# Mutating a minibinder against an actinomycete Aha1-like protein

The starting design was a 74-residue minibinder that laid a three-stranded sheet against a helix of its target, the Activator of Hsp90 ATPase homologue 1/2-like C-terminal domain-containing protein from Actinomycetes. All structures and binding changes here came from computational predictions of each interface, not from measurements.

Target sequence: MEDRRQGITELELGTITRTMEIAAPPEIVYEVLSTPGHLVKWWPDGADFTPQAGEIGTLTFGETSACGHAETVPMAVVEADPPQRFAFRWVYDADASAEPGSSLLVTFDIRPGEAEQSSVVTMTEAGFRERGWSEASVQAEYEDHVHGWTTYLPRLTSYAETLVSAA

Starting binder: MSERQRRDYRIARRALAELERRGIILPHAIDGIRSVEFNFFRSPDGRRKIIITATYRSPSGPVMIQVEVAPLLQ

This is the structural model for those sequences.
């Protein structure tokens, strides 16, 4: 559910917010978000991090072939509060820092859903306006990420739900 | 200029050349451009993309173009 209370769009706020209902309990959703081996089932091609605030790890995208398609970038865990919240910053380039202005903050808030063994999960990606880019560049990146998360968030939902049936 | 800035500049120059090759007309050659902004970002699918925003003057007034060139640089 998008927040339009102020008449200000998410683009103007520089924040993407998406809410999902997932037929999995909060503990399973948290593990899917915060465990590298689970994360790679729905989003990046590789992940290596300790899910503890202040830890720096990596995400890997692309193939691992010698043809140079795979790229590994820093990922900084900002908050790890099981089963309620997992948040991290990720960066564009291997030599960039995971700070505001050079990274985006992804936050997952998890609460129990109405149904048994269900969750309501809110994903926020913030920081699009912290880079000091022109309005046109901010809008282009924002729209690209809206499209991208439309692709990946359903995969999060589907994967988490498969873990409930396997339990 | 940092090594990352030099790499990004080289990528942006290649992207501009490819735009011209594809027939995307810059109203003037490079000498008409007042400013160019090059910004790199990464899509959630992991691909790097570049946004080029060029501002220049033309006979009909100042114009700005914006081009996303990710497919050109894969």
């Amino acid at each position: 559910m998008e927040d339009r209370r102020q008449g200000i769009t998410e683009l103007e706020l520089g924040t993407i917010t998406r809410t999902m209902e997932i037929a999995a309990p909060p503990e399973i959703v948290y593990e899917v978000l915060s465990t590298p081996g689970h994360l790679v089932k729905w989003w990046p091609d590789g992940a290596d991090f300790t899910p503890q605030a202040g830890e720096i790890g990596t995400l890997t995208f692309g193939e691992t072939s010698a043809c140079g398609h795979a790229e590994t970038v820093p990922m900084a865990v900002v908050e790890a509060d099981p089963p309620q919240r997992f948040a991290f910053r990720w960066v564009y380039d291997a030599d960039a820092s995971a700070e505001p202005g050079s990274s985006l903050l992804v936050t997952f808030d998890i609460r129990p859903g109405e149904a048994e063994q269900s969750s309501v999960v809110t994903m926020t990606e913030a920081g699009f306006r912290e880079r000091g880019w022109s309005e046109a560049s901010v809008q282009a990146e924002y729209e690209d990420h809206v499209h991208g998360w439309t692709t990946y968030l359903p995969r999060l939902t589907s994967y988490a739900e498969t873990l409930v049936s396997a339990a | 200029m940092s090594e990352r800035q030099r790499r990004d500049y080289r990528i942006a120059r290649r992207a501009l050349a490819e735009l011209e090759r594809r027939g995307i007309i810059l109203p003037h050659a490079i000498d008409g451009i007042r400013s160019v902004e090059f910004n790199f970002f990464r899509s959630p699918d992991g691909r790097r993309k570049i946004i080029i925003t060029a501002t220049y003057r033309s006979p009909s007034g100042p114009v700005m173009i914006q081009v996303e060139v990710a497919p050109l640089l894969q």

Along the binder's first strand, Glu37 hydrogen-bonded to target Ser134, and Asn39 to target Trp133 and Ser137. Binder Phe41 lay against target Trp133, Glu141 and Asp144, while binder Arg42 formed a salt bridge with target Glu71. In the following loop, binder Pro44 nestled among target His145, Gly148, Trp149 and Tyr152.

Target Asp144 accepted a hydrogen bond from binder Ser43 and paired with binder Lys49. Nearer the start of the target helix, the binder's second and third strands contributed Ile51 and Gln66. Away from the sheet, binder Arg4 made a salt bridge with target Asp95.

Each variant below was made from, and compared with, the best design up to that point, called the parent.

## G46K+I51H

The G46K+I51H variant was predicted to bind the target far less strongly than the parent. Binder Gly46 had only grazed target Phe61, while Ile51 had rested on target Ser137 and Ala140. The variant could not be placed reliably, so its contacts were unknown.

Glycine just after a tight turn often permits a backbone shape that other residues resist, and histidine is more polar than isoleucine. Either mutation could have been responsible, and neither was kept.

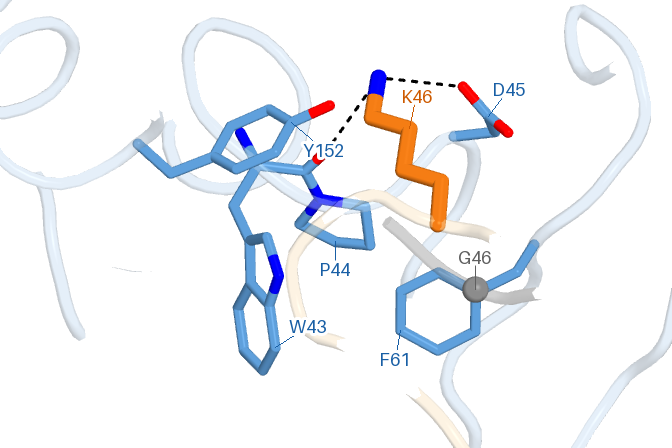
G46K, with the old side chain in gray, the new one in orange, and the target's Trp43, Pro44, Asp45, Phe61 and Tyr152 in blue. Dashes in these pictures mark polar contacts in a single prediction; the text counts only contacts that most of the models share.

## Q66V

In this binder, Q66V boosted predicted binding. The third-strand glutamine had leaned on target Ala136, whereas valine only brushed target Ala140. More happened nearby: binder Met64 settled against both alanines, and binder Ile51 reached target Trp133. Binder Glu68 no longer sat near the like charge of target Asp144, although binder Lys49 lost its packing against that aspartate.

The gain may therefore have come from a resettling of the sheet more than from valine's own contact. The variant became the parent.

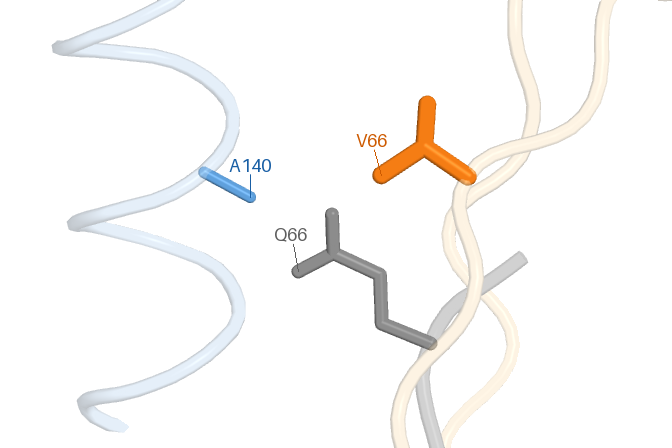
Q66V near target Ala140, with the old binder laid onto the new pose.

## I51V+T53V

After I51V+T53V, the computed affinity for the target was higher. On the binder's second strand, Val51 kept isoleucine's contacts with target Ser137 and Ala140 but gave up Trp133. Binder Thr53 had hardly reached target Ser137, and its replacement sat against target Ala136. Binder Glu37 added contacts with target Ser134 and Ser137, and binder Arg7 paired with target Asp95.

Valine resembles threonine with a methyl in place of the hydroxyl, a plausible match for alanine's small nonpolar surface. Neither mutation was tested alone, however, so the credit belonged to the pair. Both were carried forward alongside Q66V.

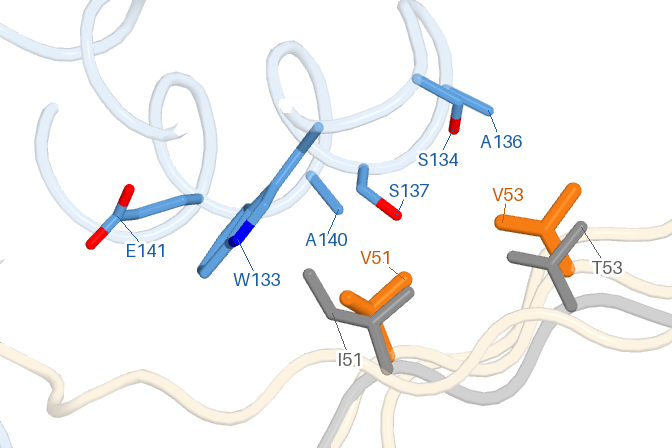
I51V+T53V beside target Trp133, Ser134, Ala136, Ser137, Ala140 and Glu141.

## F41V

Taken on its own, F41V appeared to disfavor binding in the prediction. The first-strand valine still touched target Trp133, Glu141 and Asp144, just as phenylalanine had. Elsewhere, binder Arg42 gained contact with target Trp90, and binder Arg7 lost its salt bridge.

Keeping the same neighbors does not mean covering them equally well, and valine probably buried less of this patch than the broad ring did. Phe41 stayed.

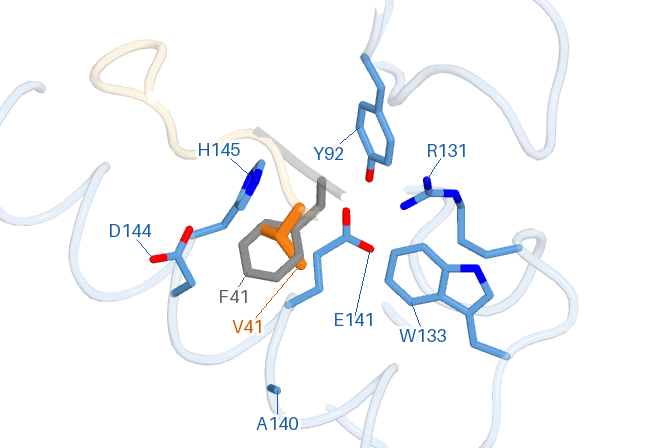
F41V among target residues including Trp133, Glu141 and Asp144.

## R4T

It seemed from the prediction that the R4T variant bound about as strongly as the parent. Arg4, on the binder's first helix, was paired with target Asp93 in this parent. Threonine made no lasting contact, and the bridge from binder Arg7 to target Asp95 disappeared too.

Salt bridges at the rim of an interface often add little, because water serves the separated charges well, and that may have applied here. The parent was retained.

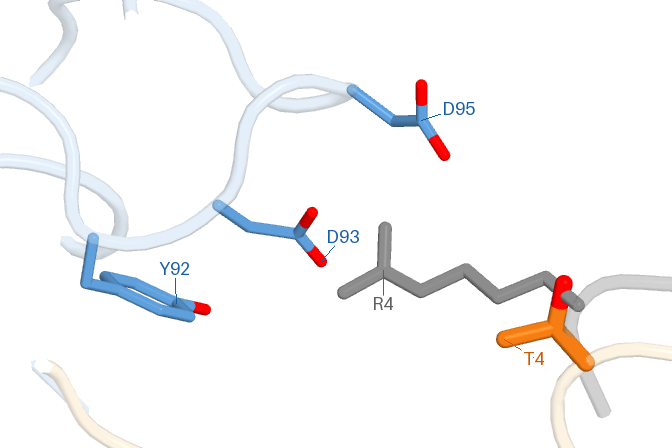
R4T near target Tyr92, Asp93 and Asp95.

## R4A

In this binder, R4A did not appreciably alter modelled binding. Alanine also gave up the bridge to target Asp93 and found no steady partner, but this time binder Arg7 kept its pairing. Together, the two replacements suggested that the helix's charge pairs were dispensable. R4A was not adopted.

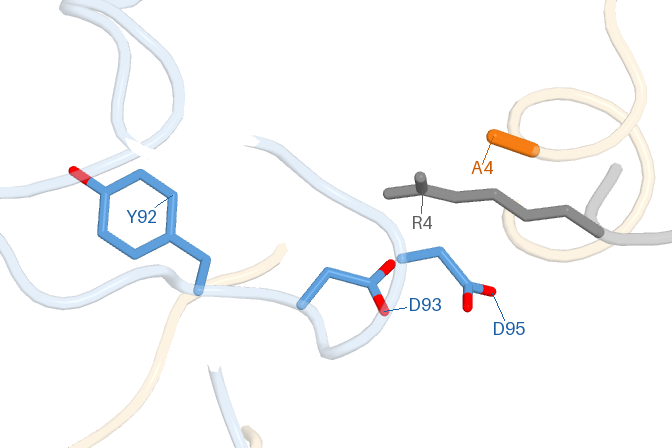
R4A beside target Tyr92, Asp93 and Asp95.

## R48I

After R48I, the predicted affinity was far lower. Arg48, on the binder's second strand, had made only glancing contact with target Glu71, Tyr92 and Asp93, and isoleucine skimmed Glu71 alone. Binder Pro44 lost contact with target Tyr152, while binder Lys49 gained packing against target Asp144.

These small shifts did not readily explain so large a drop. Arginine's charge may have complemented the acidic neighborhood from a distance, or its side chain may have supported the nearby binder loop. Arg48 stayed.

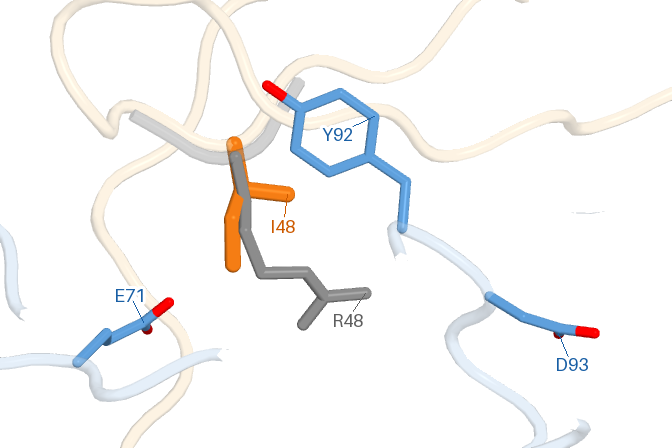
R48I with target Glu71, Tyr92 and Asp93.

## F41R

On its own, F41R appeared to weigh heavily against predicted binding. Phenylalanine had covered target Trp133, Glu141 and Asp144, but with arginine no trustworthy arrangement of the complex emerged.

Acidic neighbors might seem to invite a positive charge. Read alongside F41V, though, this result suggested that the site favored a large, flat, nonpolar group against the tryptophan and the carbon portions of the acidic side chains. The mutation was dropped.

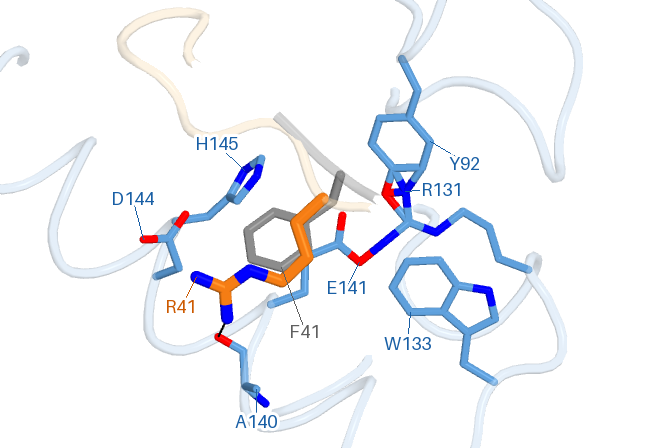
F41R amid target residues including Trp133, Glu141 and Asp144.

## V53F

The V53F variant was expected to bind about as strongly as the parent. Phenylalanine rested against target Ala136, as valine had, and binder Arg42 picked up contact with target Trp90. The larger ring found no additional partner, so this second-strand position apparently had room for bulk but little use for it. Val53 remained.

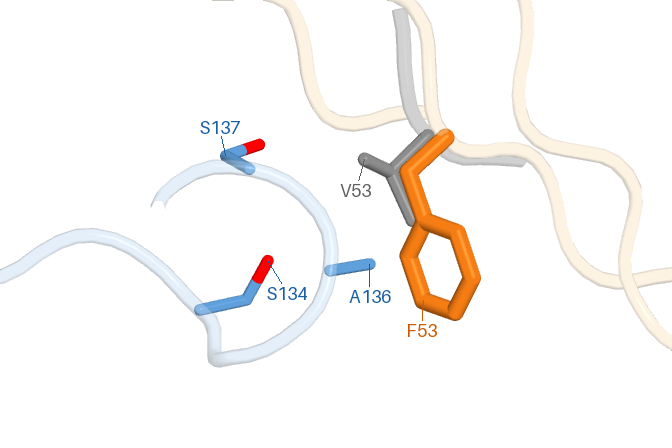
V53F next to target Ser134, Ala136 and Ser137.

## P62E+V66Q

In this binder, P62E+V66Q left computed binding about the same. Binder loop position 62 had no persistent target contact as either proline or glutamate. Restoring binder Gln66 removed valine's faint touch on target Ala140, and binder Met64 also lost hold of that alanine.

Undoing an earlier gain might have been expected to hurt. Perhaps Val66 mattered less once Val51 and Val53 were present, or Glu62 offset a loss; the contacts did not settle it. The parent was unchanged.

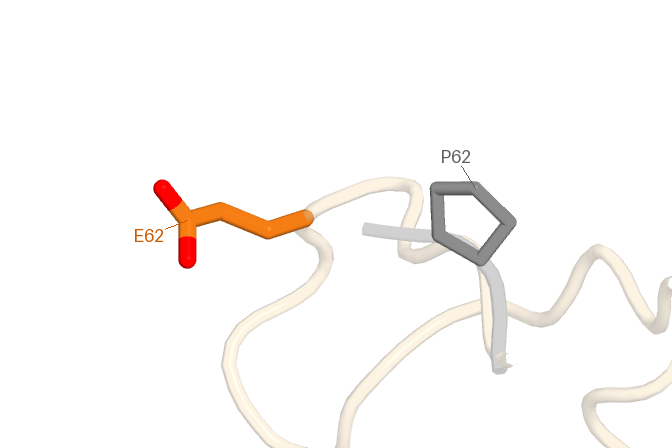
P62E, with the old binder laid onto the new pose and no target residue close enough to be drawn.

## S43K

After S43K, the modelled affinity was much lower. Ser43, at the end of the binder's first strand, had hydrogen-bonded to target Asp144, and the lysine variant had no dependable position on the target.

Lysine can pair with aspartate, but it holds its charge much farther from the backbone than serine holds its hydroxyl. It was probably too long for this spot, and it was not kept.

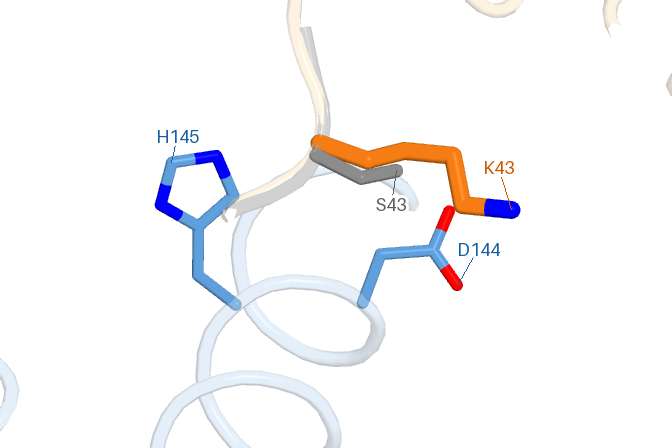
S43K beside target Asp144 and His145.

## S43Y

Taken alone, S43Y was predicted to disfavor binding sharply. The complex was again too uncertain to show what replaced serine's hydrogen bond to target Asp144. Tyrosine retains a hydroxyl, but at the far end of a rigid ring. Similar losses with such different side chains pointed to limited space, and Ser43 stayed.

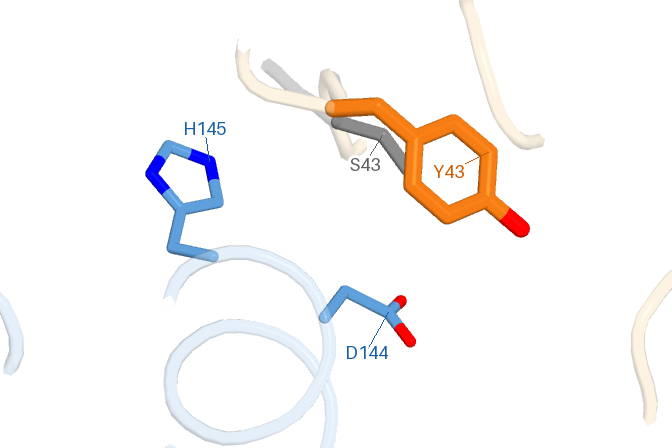
S43Y with target Asp144 and His145.

## K49Q

It seemed that the K49Q variant, as modelled, bound less strongly than the parent. The second-strand lysine had formed a salt bridge with target Asp144, which neutral glutamine scarcely reached. Contacts from binder Arg7 to target Asp95 and from binder Met64 to target Ala140 also went.

Both of those had been lost before without clear cost, leaving the Asp144 pairing as the likeliest cause. Unlike the bridges from the binder's helix, it lay in the heart of the interface. Lys49 was retained.

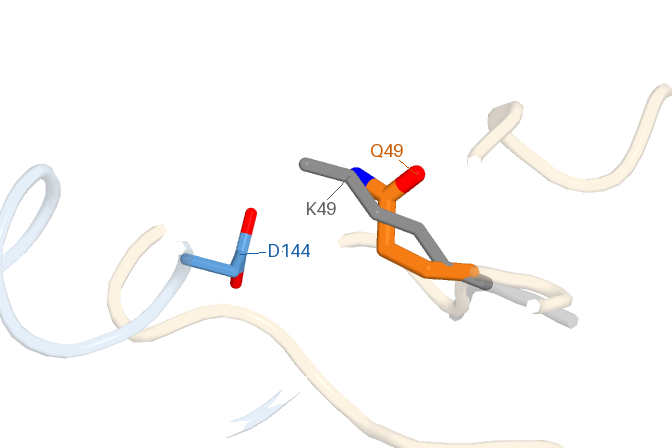
K49Q next to target Asp144.

## R48Y+V66L

In this binder, R48Y+V66L reduced predicted binding. Tyrosine lay against target Asp93, which arginine had only skimmed, while leucine lost valine's slight contact with target Ala140. Binder Phe40, Arg42 and Lys49 gained contacts with target Arg131, Trp90 and Asp144, respectively. Binder Arg7, Pro44 and Met64 lost theirs with target Asp95, Tyr152 and Ala140.

The new contacts evidently did not compensate. As with R48I, losing the arginine coincided with the loop parting from target Tyr152, though V66L could also have contributed. Neither mutation was carried forward.

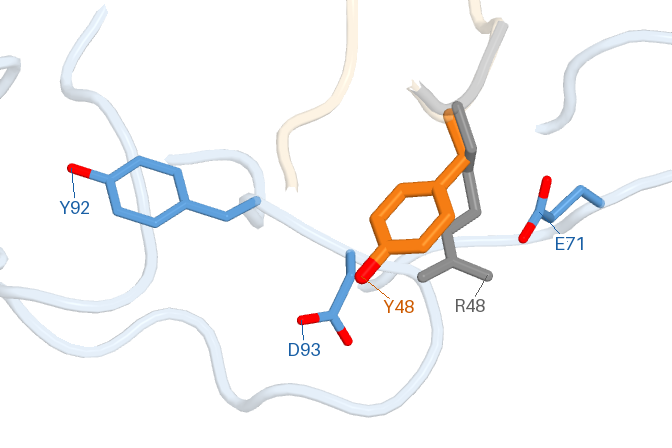
R48Y near target Glu71, Tyr92 and Asp93.

## F40E

After F40E, the expected affinity was lower. Phe40, on the binder's first strand, had lightly touched target Tyr92 and Trp133. Glutamate kept only the marginal Trp133 contact, and binder Met64 slipped off target Ala140.

Such faint contacts offered little explanation. The ring may have steadied the binder's fold, or a negative charge may have been unwelcome near the target's acidic loop. Phe40 stayed.

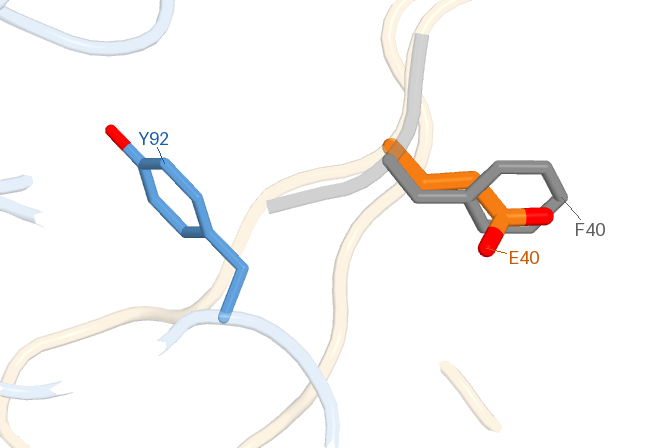
F40E beside target Tyr92.

## S43R+V51T

Taken together, S43R+V51T appeared to disfavor computed binding severely. In the parent, Ser43 bonded to target Asp144 and Val51 sat against target Ser137 and Ala140, but the variant could not be positioned with any certainty.

Another large residue at binder position 43 fitted the earlier suggestion of crowding. The effect of threonine's hydroxyl could not be separated from it, and both mutations were discarded.

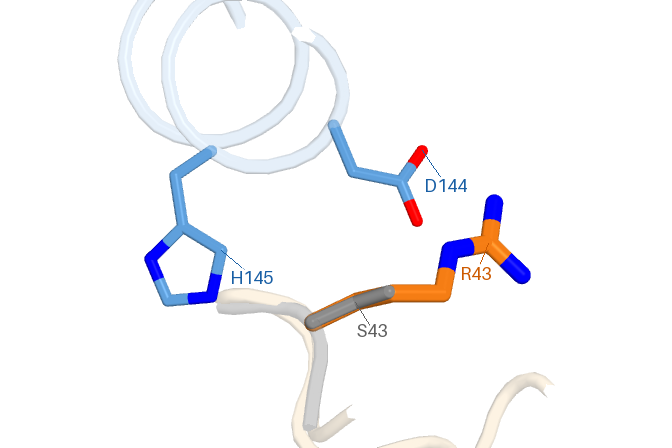
S43R near target Asp144 and His145.

## N39R+G46I

The N39R+G46I variant was predicted to bind far less strongly than the parent. Binder Asn39 had both hydrogen-bonded to and pressed against target Trp133 and Ser137, while Gly46 lay just within reach of target Phe61. No credible placement was found for the variant.

Arginine may have been too long to reproduce asparagine's bonds, or branched isoleucine may have strained the turn. Both variants that replaced binder Gly46 fared badly, but each carried a second mutation. The parent stood.

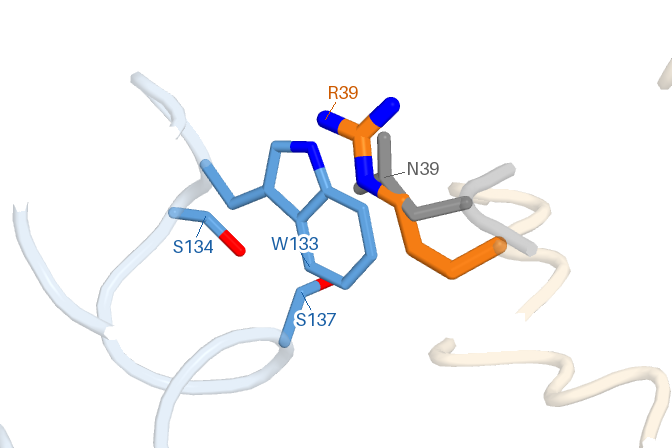
N39R with target Trp133, Ser134 and Ser137.

## P44L

In this binder, P44L strengthened predicted binding. Leucine preserved the loop's backbone hydrogen bond to target Trp43, along with proline's contacts with target His145, Gly148, Trp149 and Tyr152. It also reached far enough to press against target Trp43 and Trp90.

Proline's side chain curls back onto its own backbone, whereas leucine projects outward, so it probably filled this aromatic pocket more completely. The mutation was kept.

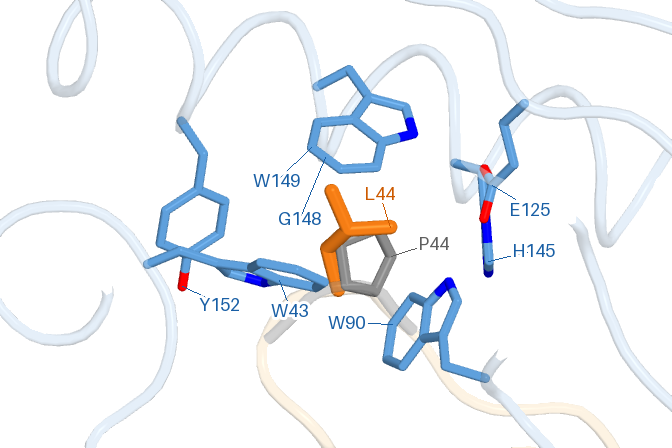
P44L among target Trp43, Trp90, Glu125, His145, Gly148, Trp149 and Tyr152.

## P44L+I51V+T53V+Q66V

The best design overall combined these four mutations. It was predicted to bind far better than the starting design, with a confidently modelled interface.

Final binder: MSERQRRDYRIARRALAELERRGIILPHAIDGIRSVEFNFFRSLDGRRKIVIVATYRSPSGPVMIVVEVAPLLQ

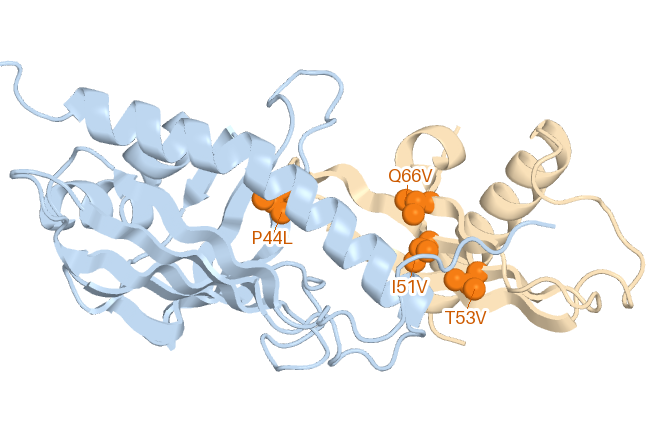
The whole final complex, with the target in pale blue, the binder in pale orange, and side chains that differ from the start as orange spheres.

## What this target wants from a binder

The predictions favored nonpolar side chains sized to each part of the target helix. Leucine at binder position 44 suited the pocket lined by target Trp43, Trp90, Trp149 and Tyr152, and phenylalanine at 41 suited the surface beside target Trp133. Around target Ala136 and Ala140, the binder's Val51 and Val53 pair was favored, with Met64 alongside. Extra bulk at 53 added nothing clear, and the benefit of Val66 may have depended on its neighbors.

Among polar contacts, the predictions favored a small hydrogen-bond donor at binder position 43 and a positive charge at 49, both directed at target Asp144. Binder Glu37, Asn39 and Arg42 also made polar contacts in the final design, though none was mutated alone. Binder Arg48 and Phe40 were worth keeping despite their faint contacts, whereas the salt bridges from the binder's helix appeared optional.

The changes to avoid, by these predictions, were bulk at binder position 43, a small or charged residue at 41, an acid at 40, and loss of the positive residues at 48 and 49. Replacing binder Gly46 also looked risky, although that evidence came only from double mutations.